The target is the plasmid maintenance system antidote protein from Rhodospirillaceae.

Target sequence: MSIPAGKSSVLVHPGRLLRREMEARGLSATALAGALHVSPERIRGIINGKRPITYDTALRLGRYLGTGPELWAGMQRDYNLLAAQLAHGAQIEREVQPAPRDWDLLEPLAE

Starting minibinder sequence: GEIEVEYDPKDEELLKKLFNTDDPEEIKERIRKLVKENGYVALTFSDGKHLYDFFAYRKNGKIVVYIARID

Predicted complex (target, then binder):
């Protein structure tokens, strides 16, 4: 089975998930910021897609929400990578060639 | 054994469309596989009328599924 990726955007800022977690729990940005011991501005920036989730924030969210930090850090990493691919991918493919296919092989020891 | 997959029953018809199947157990198994392979799932999809975010991720020992209309 394939998910209909052609109609699906994988460019989903992790702030969209954070917003949904907050809505499910009735948490304002101020209340969540208080629980995490961060500024409300950091939370508002994240949920509005204007600010990345840092590793520090991922650790705080993972502990507080019970998800572990890898969810938040991974979503941010994947968002950043996809955004870079969309912005620069074609140029990079034109400018940078893959290394020769035998690059990953260790040179045989003399027998 | 298998990690529990939790979704809101109201979303089941959207999930059937997203996964192109009428079998809820098949939906859950595919979600387990995607989360196992990718750590989480986050995507946007259409049911032909509206746009939705789909999330599936580990939380408190389960996989939780979250669908939200975005248009």
């Amino acid at each position: 089975m394939s998910i209909p990726a052609g109609k699906s955007s994988v460019l989903v800022h992790p702030g969209r998930l954070l917003r949904r977690e907050m809505e499910a729990r009735g948490l304002s940005a101020t209340a969540l910021a208080g629980a995490l011991h961060v500024s409300p501005e950091r939370i508002r920036g994240i949920i509005n897609g204007k600010r990345p989730i840092t590793y520090d924030t991922a650790l705080r969210l993972g502990r507080y929400l019970g998800t572990g930090p890898e969810l938040w850090a991974g979503m941010q990493r994947d968002y950043n990578l996809l955004a870079a691919q969309l912005a620069h991918g074609a140029q990079i493919e034109r400018e940078v060639q893959p290394a020769p296919r035998d690059w990953d092989l260790l040179e045989p020891l003399a027998e | 054994g298998e990690i529990e997959v939790e979704y809101d029953p109201k979303d089941e018809e959207l999930l059937k469309k997203l996964f192109n199947t009428d079998d809820p157990e098949e939906i859950k198994e595919r979600i387990r596989k995607l989360v196992k392979e990718n750590g989480y799932v986050a995507l946007t999809f259409s049911d032909g009328k509206h746009l939705y975010d789909f999330f599936a991720y580990r939380k408190n020992g389960k996989i939780v599924v979250y669908i939200a209309r975005i248009d």

Nothing here has been tested at the bench: every structure and every effect on binding is a model's prediction.

## Candidate 1

The binder changes A to M at position 42 and I to V at position 67. A42 grazes the target's V12 and M75, while I67 has no lasting target contact.

If you make these substitutions, predicted binding stays about level, so the starting design remains the parent, the best design so far. M42 rests against V12 and forms backbone hydrogen bonds with the target's G6 and S8, but the binder's F55 loses V12, perhaps offsetting the gain.

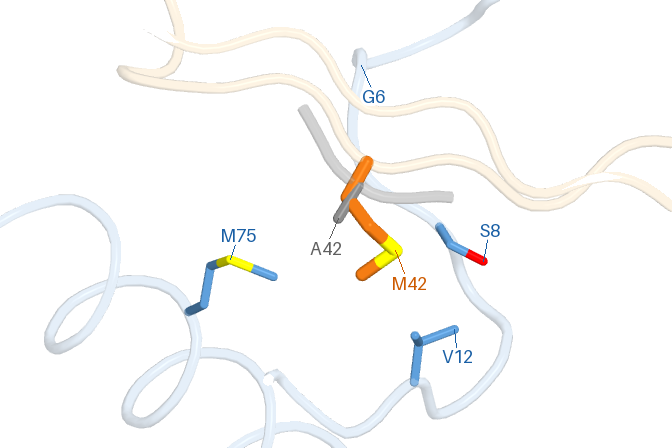
A to M at position 42 near the target's G6, S8, V12 and M75, with the old side chain gray, the new one orange and target residues blue. These views use one predicted model apiece and draw its polar contacts as dashes; some don't hold up in repeat predictions, and the text doesn't count them.

## Candidate 2

Next come S to L at position 46 and D to W at position 53. S46 brushes the target's K7, and D53 forms a salt bridge with its R16.

The prediction is a regression from the parent. L46 makes no regular contact, and W53 lies against R16 without balancing its charge. The lost salt bridge is a plausible cause.

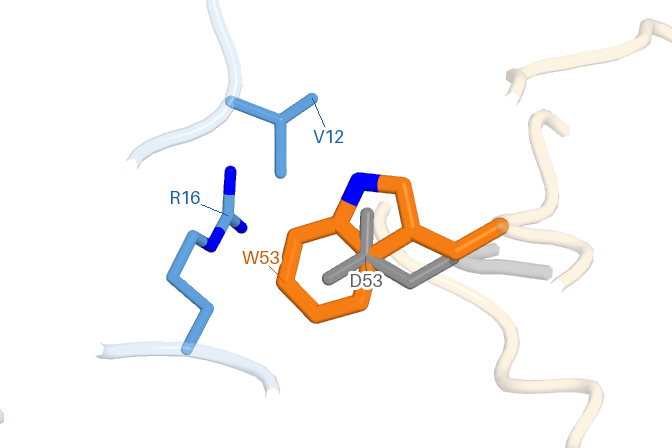
D to W at position 53, with the target's V12 and R16.

## Candidate 3

The substitutions are L to R at position 34 and T to D at position 44. L34 leans on the target's I3, and T44 hydrogen-bonds to its R16.

As a result, predicted affinity decreases. R34 only skims the target's K7, and D44 its V10, forming no salt bridge with R16. The binder's L43 also loses I3, so both hydrophobic and polar contacts may contribute.

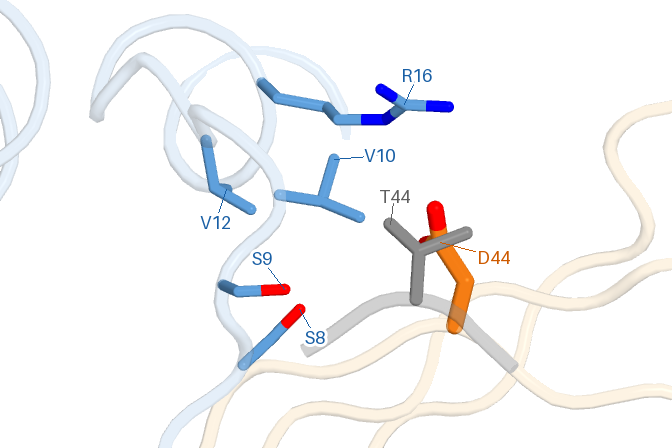
T to D at position 44, with the target's S8, S9, V10, V12 and R16.

## Candidate 4

Here we have Y to F at position 57 and K to Q at position 59. Y57 covers the target's L17, T67 and L71 and hydrogen-bonds to E21. K59 touches T67 and forms a salt bridge with E21, but sits near the target's positive R25.

There is reason to expect much stronger binding, and this becomes the parent. F57 keeps L17, T67 and L71, while Q59 keeps T67 and hydrogen-bonds to E21 and the target's L65 backbone. The binder's Y66 now reaches L17 and hydrogen-bonds to E21. Neutral glutamine probably satisfies E21 without repelling R25, though the two substitutions share the credit.

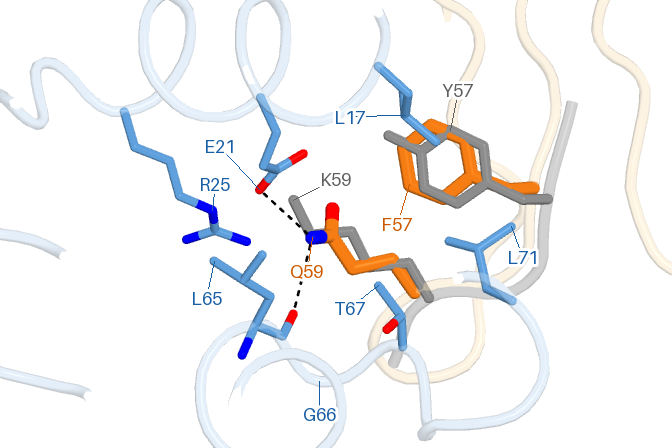
K to Q at position 59 and Y to F at position 57, with the target's L17, E21, R25, L65, T67 and L71.

## Candidate 5

This candidate takes L to W at position 43 and F to N at position 57. L43 lightly touches the target's I3, P4 and V12, and F57 spans its L17, T67 and L71.

When these enter the parent, modelled binding weakens. W43 finds the target's A5, K7 and S8, but N57 retains only L71, and the binder's Q59 loses its bond to L65. Small, polar asparagine seems poorly suited to this largely hydrophobic patch.

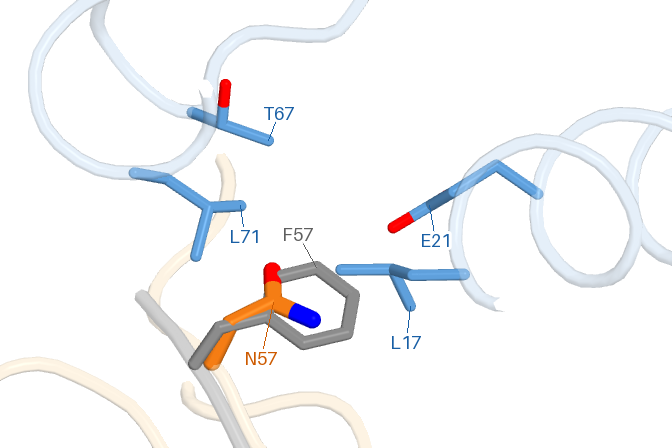
F to N at position 57, with the target's L17, E21, T67 and L71.

## Candidate 6

The binder gets F to Y at position 19 and A to R at position 42. F19 rests on the target's P4, and A42 grazes its V12 and M75.

Make both, and predicted binding drops sharply. Y19 moves to the target's I3, and R42 makes the same contacts methionine did. However, the binder's F55 loses V12 and R16, and its Y66 loses A24. A long, charged side chain at 42 may unsettle the neighboring aromatic contacts.

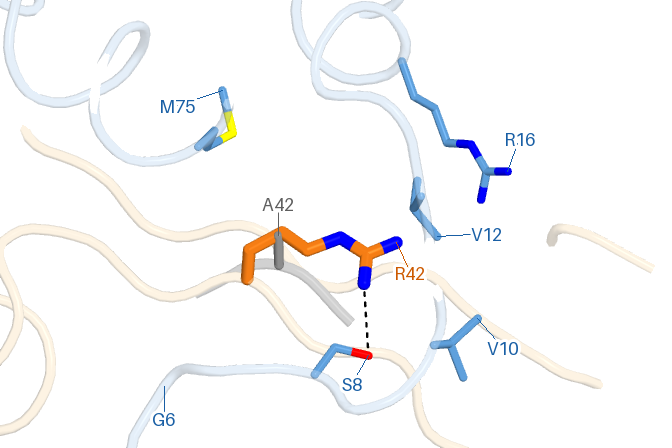
A to R at position 42, with the target's G6, S8, V12, R16 and M75.

## Candidate 7

Now the pair is L to E at position 34 and F to L at position 57. L34 skims the target's S2, I3 and P4, while F57 covers its L17, T67 and L71.

The computed result is a large step back. E34 stays loosely near the target's N-terminus. L57 keeps L17 and L71 but misses T67, and the binder's Q59 loses E21, L65 and T67. Q59 also suffered alongside N57, suggesting that a ring at 57 helps position it.

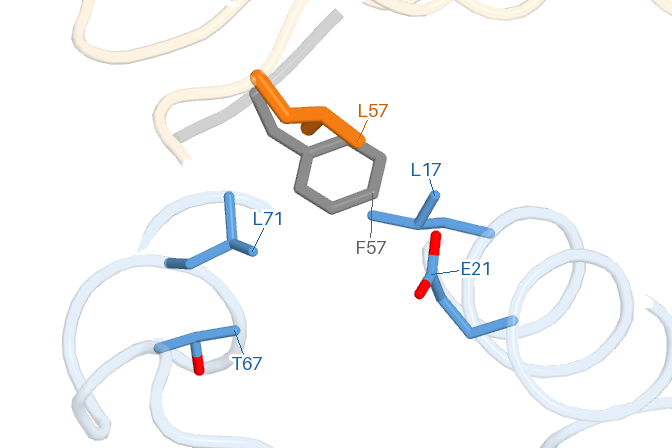
F to L at position 57, with the target's L17, E21, T67 and L71.

## Candidate 8

The changes are D to Q at position 53 and Q to A at position 59. D53 pairs with the target's R16, and Q59 hydrogen-bonds to its E21 and L65 backbone.

With these, predicted affinity falls steeply. The model cannot place the binder reliably, so new contacts are unknown. Removing both the charge pair and Q59's hydrogen bonds probably costs too much anchoring.

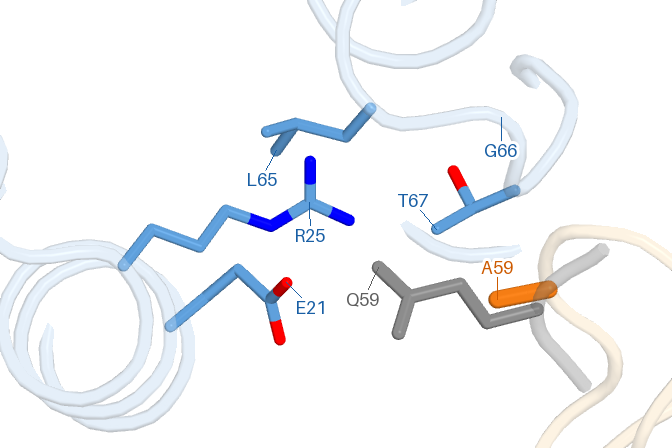
Q to A at position 59, with the target's E21, R25, L65, G66 and T67.

## Candidate 9

This one carries L to Q at position 34 and F to W at position 55. L34 brushes the target's N-terminus, and F55 nestles against its V12, R16 and L17.

We can expect weaker binding. Q34 merely grazes the target's G6. W55 keeps R16 and L17 but loses V12, and the binder's Y66 loses A24. The larger ring may fit less well, despite new backbone bonds from the binder's A42.

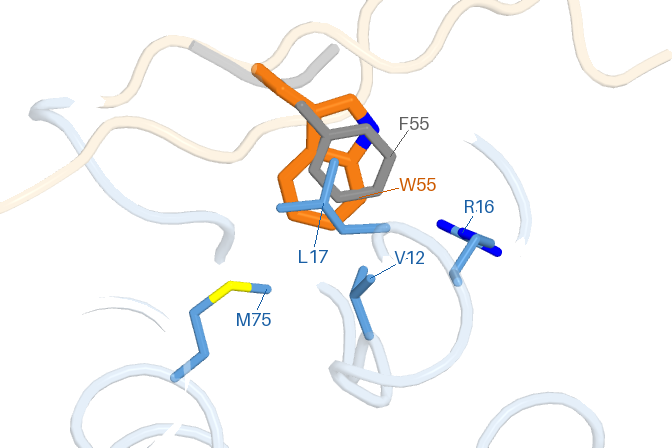
F to W at position 55, with the target's V12, R16, L17 and M75.

## Candidate 10

Next are Y to N at position 40 and Q to W at position 59. Y40 lies against the target's L71 and M75 and hydrogen-bonds to D78. Q59 links to the target's E21, L65 and T67.

Introduced into the parent, these greatly weaken predicted binding. The binder shifts: N40 keeps M75 and D78 but loses L71, and W59 holds only T67. The backbone bond between the binder's N60 and the target's G66 also breaks. Shrinking one side chain while enlarging another may spoil the fit.

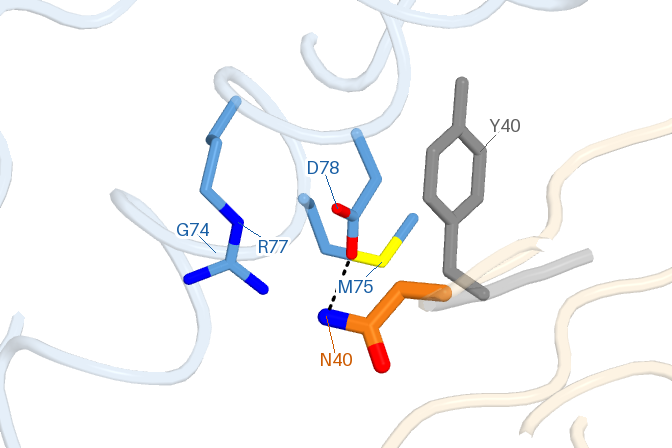
Y to N at position 40, with the old binder overlaid on the new pose, near the target's G74, M75, R77 and D78.

## Candidate 11

The substitutions are L to D at position 34 and A to W at position 68. L34 skims the target's S2, I3 and P4, and A68 just reaches its R20.

If you make them, modelled binding goes down. D34 touches the target's M1 and hydrogen-bonds to S2, and W68 lies against R20, but the binder's Y66 loses A24. Tryptophan might crowd Y66, though the contacts offer no clear explanation.

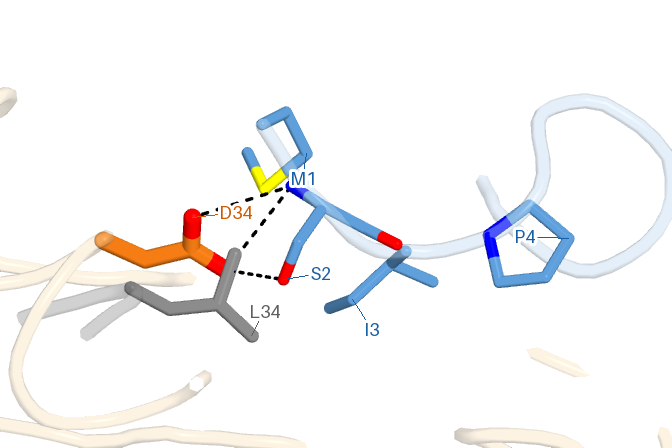
L to D at position 34, with the target's M1, S2, I3 and P4.

## Candidate 12

Here F to Y at position 19 joins F to L at position 55. F19 contacts the target's P4, and F55 its V12, R16 and L17.

The prediction is a major regression, with no dependable placement of the binder. Leucine may be too small to span the surface that phenylalanine covers, although two substitutions are involved.

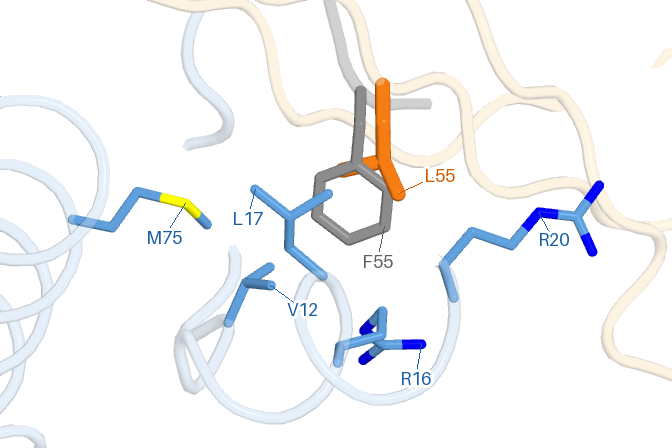
F to L at position 55, with the target's V12, R16, L17, R20 and M75.

## Candidate 13

This candidate combines F to Y at position 19 with R to K at position 58. F19 sits against the target's P4, and R58 brushes its G66 and T67.

With this pair, predicted affinity roughly holds, and the parent stays. Y19 contacts the target's I3, and K58 keeps the same light touch. Tyrosine looks tolerable at 19, pointing to R42 and L55 as the likelier problems in candidates 6 and 12.

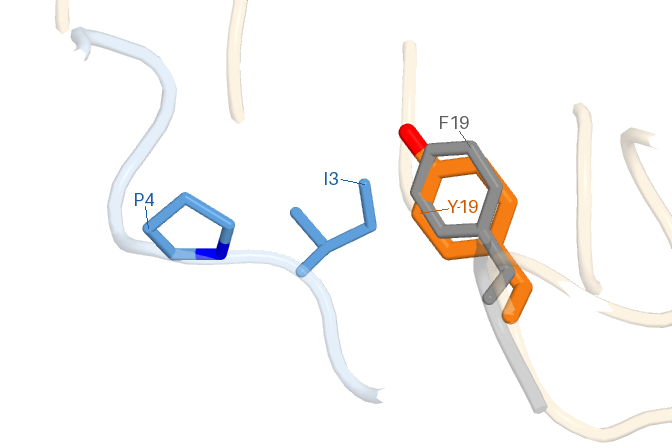
F to Y at position 19, with the target's I3 and P4.

## Candidate 14

The binder takes L to Y at position 34 and Y to N at position 40. L34 grazes the target's N-terminus, while Y40 engages its L71, M75 and D78.

There is reason to expect far weaker binding. Y34 settles against the target's I3, but N40 retains only L71. Both candidates with N40 fare badly, suggesting that tyrosine's reach is needed to cover the hydrophobic residues and bond to D78 together.

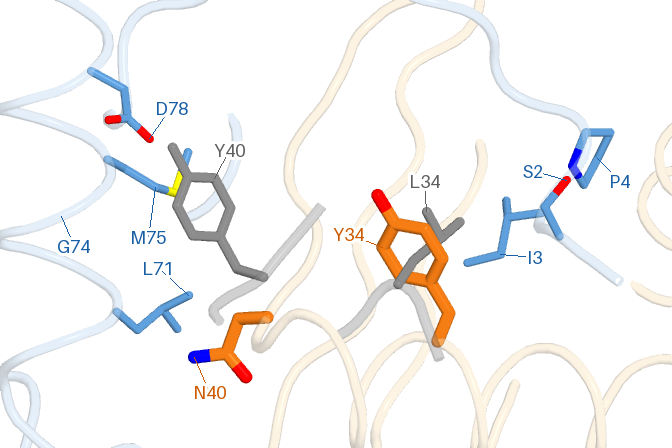
Y to N at position 40 and L to Y at position 34, with the target's I3, L71, M75 and D78.

## Candidate 15

Now come Q to H at position 59 and Y to D at position 66. Both original residues hydrogen-bond to the target's E21, and Y66 also lies along its L17, R20 and A24.

When these are introduced, computed binding is greatly weakened. H59 keeps its bond to the target's L65 but trades E21 for R25, and the binder's N60 loses G66. D66 forms a salt bridge with R20, which apparently cannot replace the ring's broad coverage and the bonds to E21.

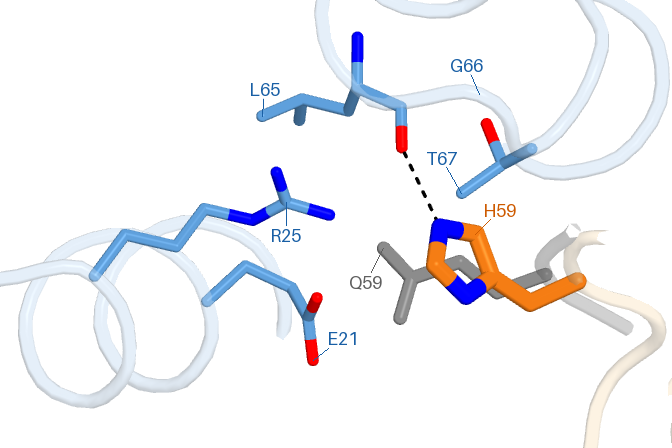
Q to H at position 59, with the target's E21, R25, L65, G66 and T67.

## Candidate 16

The pair is Q to K at position 59 and Y to F at position 66. Q59 bonds to the target's E21 and L65 backbone, and Y66 bonds to E21 through its hydroxyl.

Make these substitutions and predicted binding falls a long way. F66 preserves the ring contacts but cannot hydrogen-bond. K59 restores the salt bridge with E21, but loses L65 and again sits near the target's R25. With F57 still present, this suggests that candidate 4's gain depends on the polar network around E21.

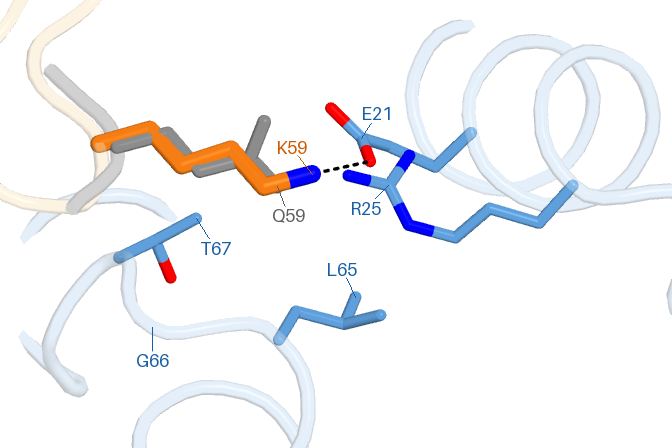
Q to K at position 59, with the target's E21, R25, L65, G66 and T67.

## Candidate 17

The changes are V to I at position 64 and A to V at position 68. V64 has no lasting target contact, and A68 only brushes the target's R20.

The prediction is an improvement, making this the parent. V68 rests against R20, while I64 stays off the target. The binder's Y40 regains G74 and its F55 regains M75. Valine may fill a gap without tryptophan's bulk, though I64 could help indirectly.

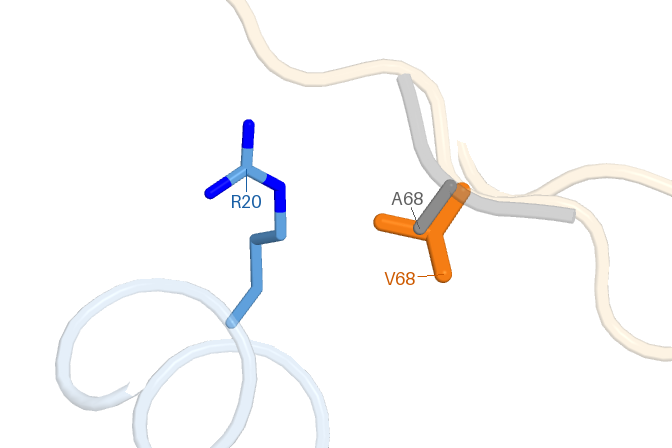
A to V at position 68, with the target's R20.

## Candidate 18

This candidate has E to K at position 2 and I to V at position 67. Neither original residue contacts the target consistently.

After these substitutions, predicted affinity is about the same, and the parent stays. Both positions remain outside the interface, which probably explains the outcome. Elsewhere, the binder's T44 bonds to R16, while its L34 loses I3 and its Y40 loses G74.

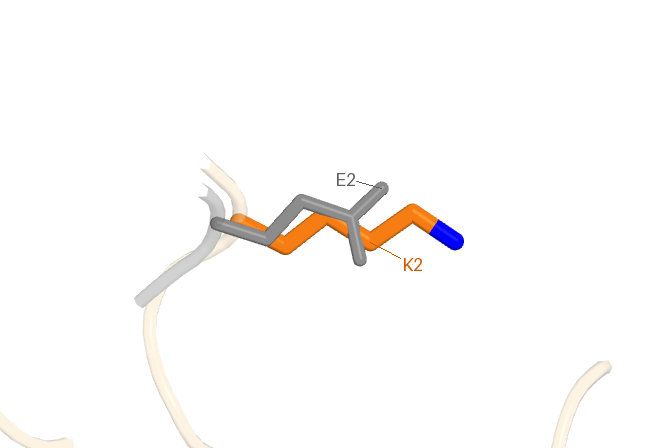
E to K at position 2, with no target residue close enough to draw.

## What the target wants

The best design is candidate 17, with a confidently modelled interface and much stronger predicted binding than the start. It carries Y to F at position 57, K to Q at 59, V to I at 64 and A to V at 68.

Final sequence: GEIEVEYDPKDEELLKKLFNTDDPEEIKERIRKLVKENGYVALTFSDGKHLYDFFAFRQNGKIIVYIVRID

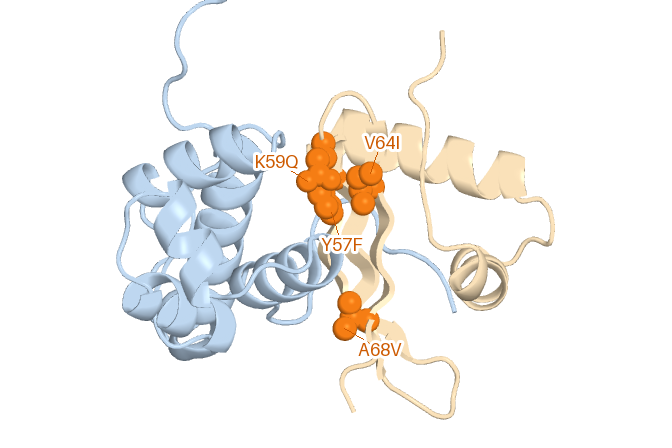
The final complex, with the target pale blue, the binder pale orange and side chains that differ from the start as orange spheres.

The predictions favor aromatic coverage of the target's hydrophobic surface: the binder's F55 against V12, L17 and M75, its F57 against L17, T67 and L71, and its Y40 across L71 and M75, bonding to D78. At the edge, the binder's L18, F19, L34 and L43 gather around the target's I3.

For the target's charged residues, they favor an acid at binder position 53 opposite R16, a small hydrophobic residue at 68 against R20, and neutral hydrogen-bond donors, Q59 and Y66, for E21. The binder's Q59 and N60 also secure the target's backbone at L65 and G66.

Because substitutions came in pairs, individual blame is uncertain. Still, the predictions argue against shrinking the aromatic residues, putting tryptophan at 55 or 68, replacing L34 with polar residues, or placing positive charge at 42 or at 59 beside the target's R25.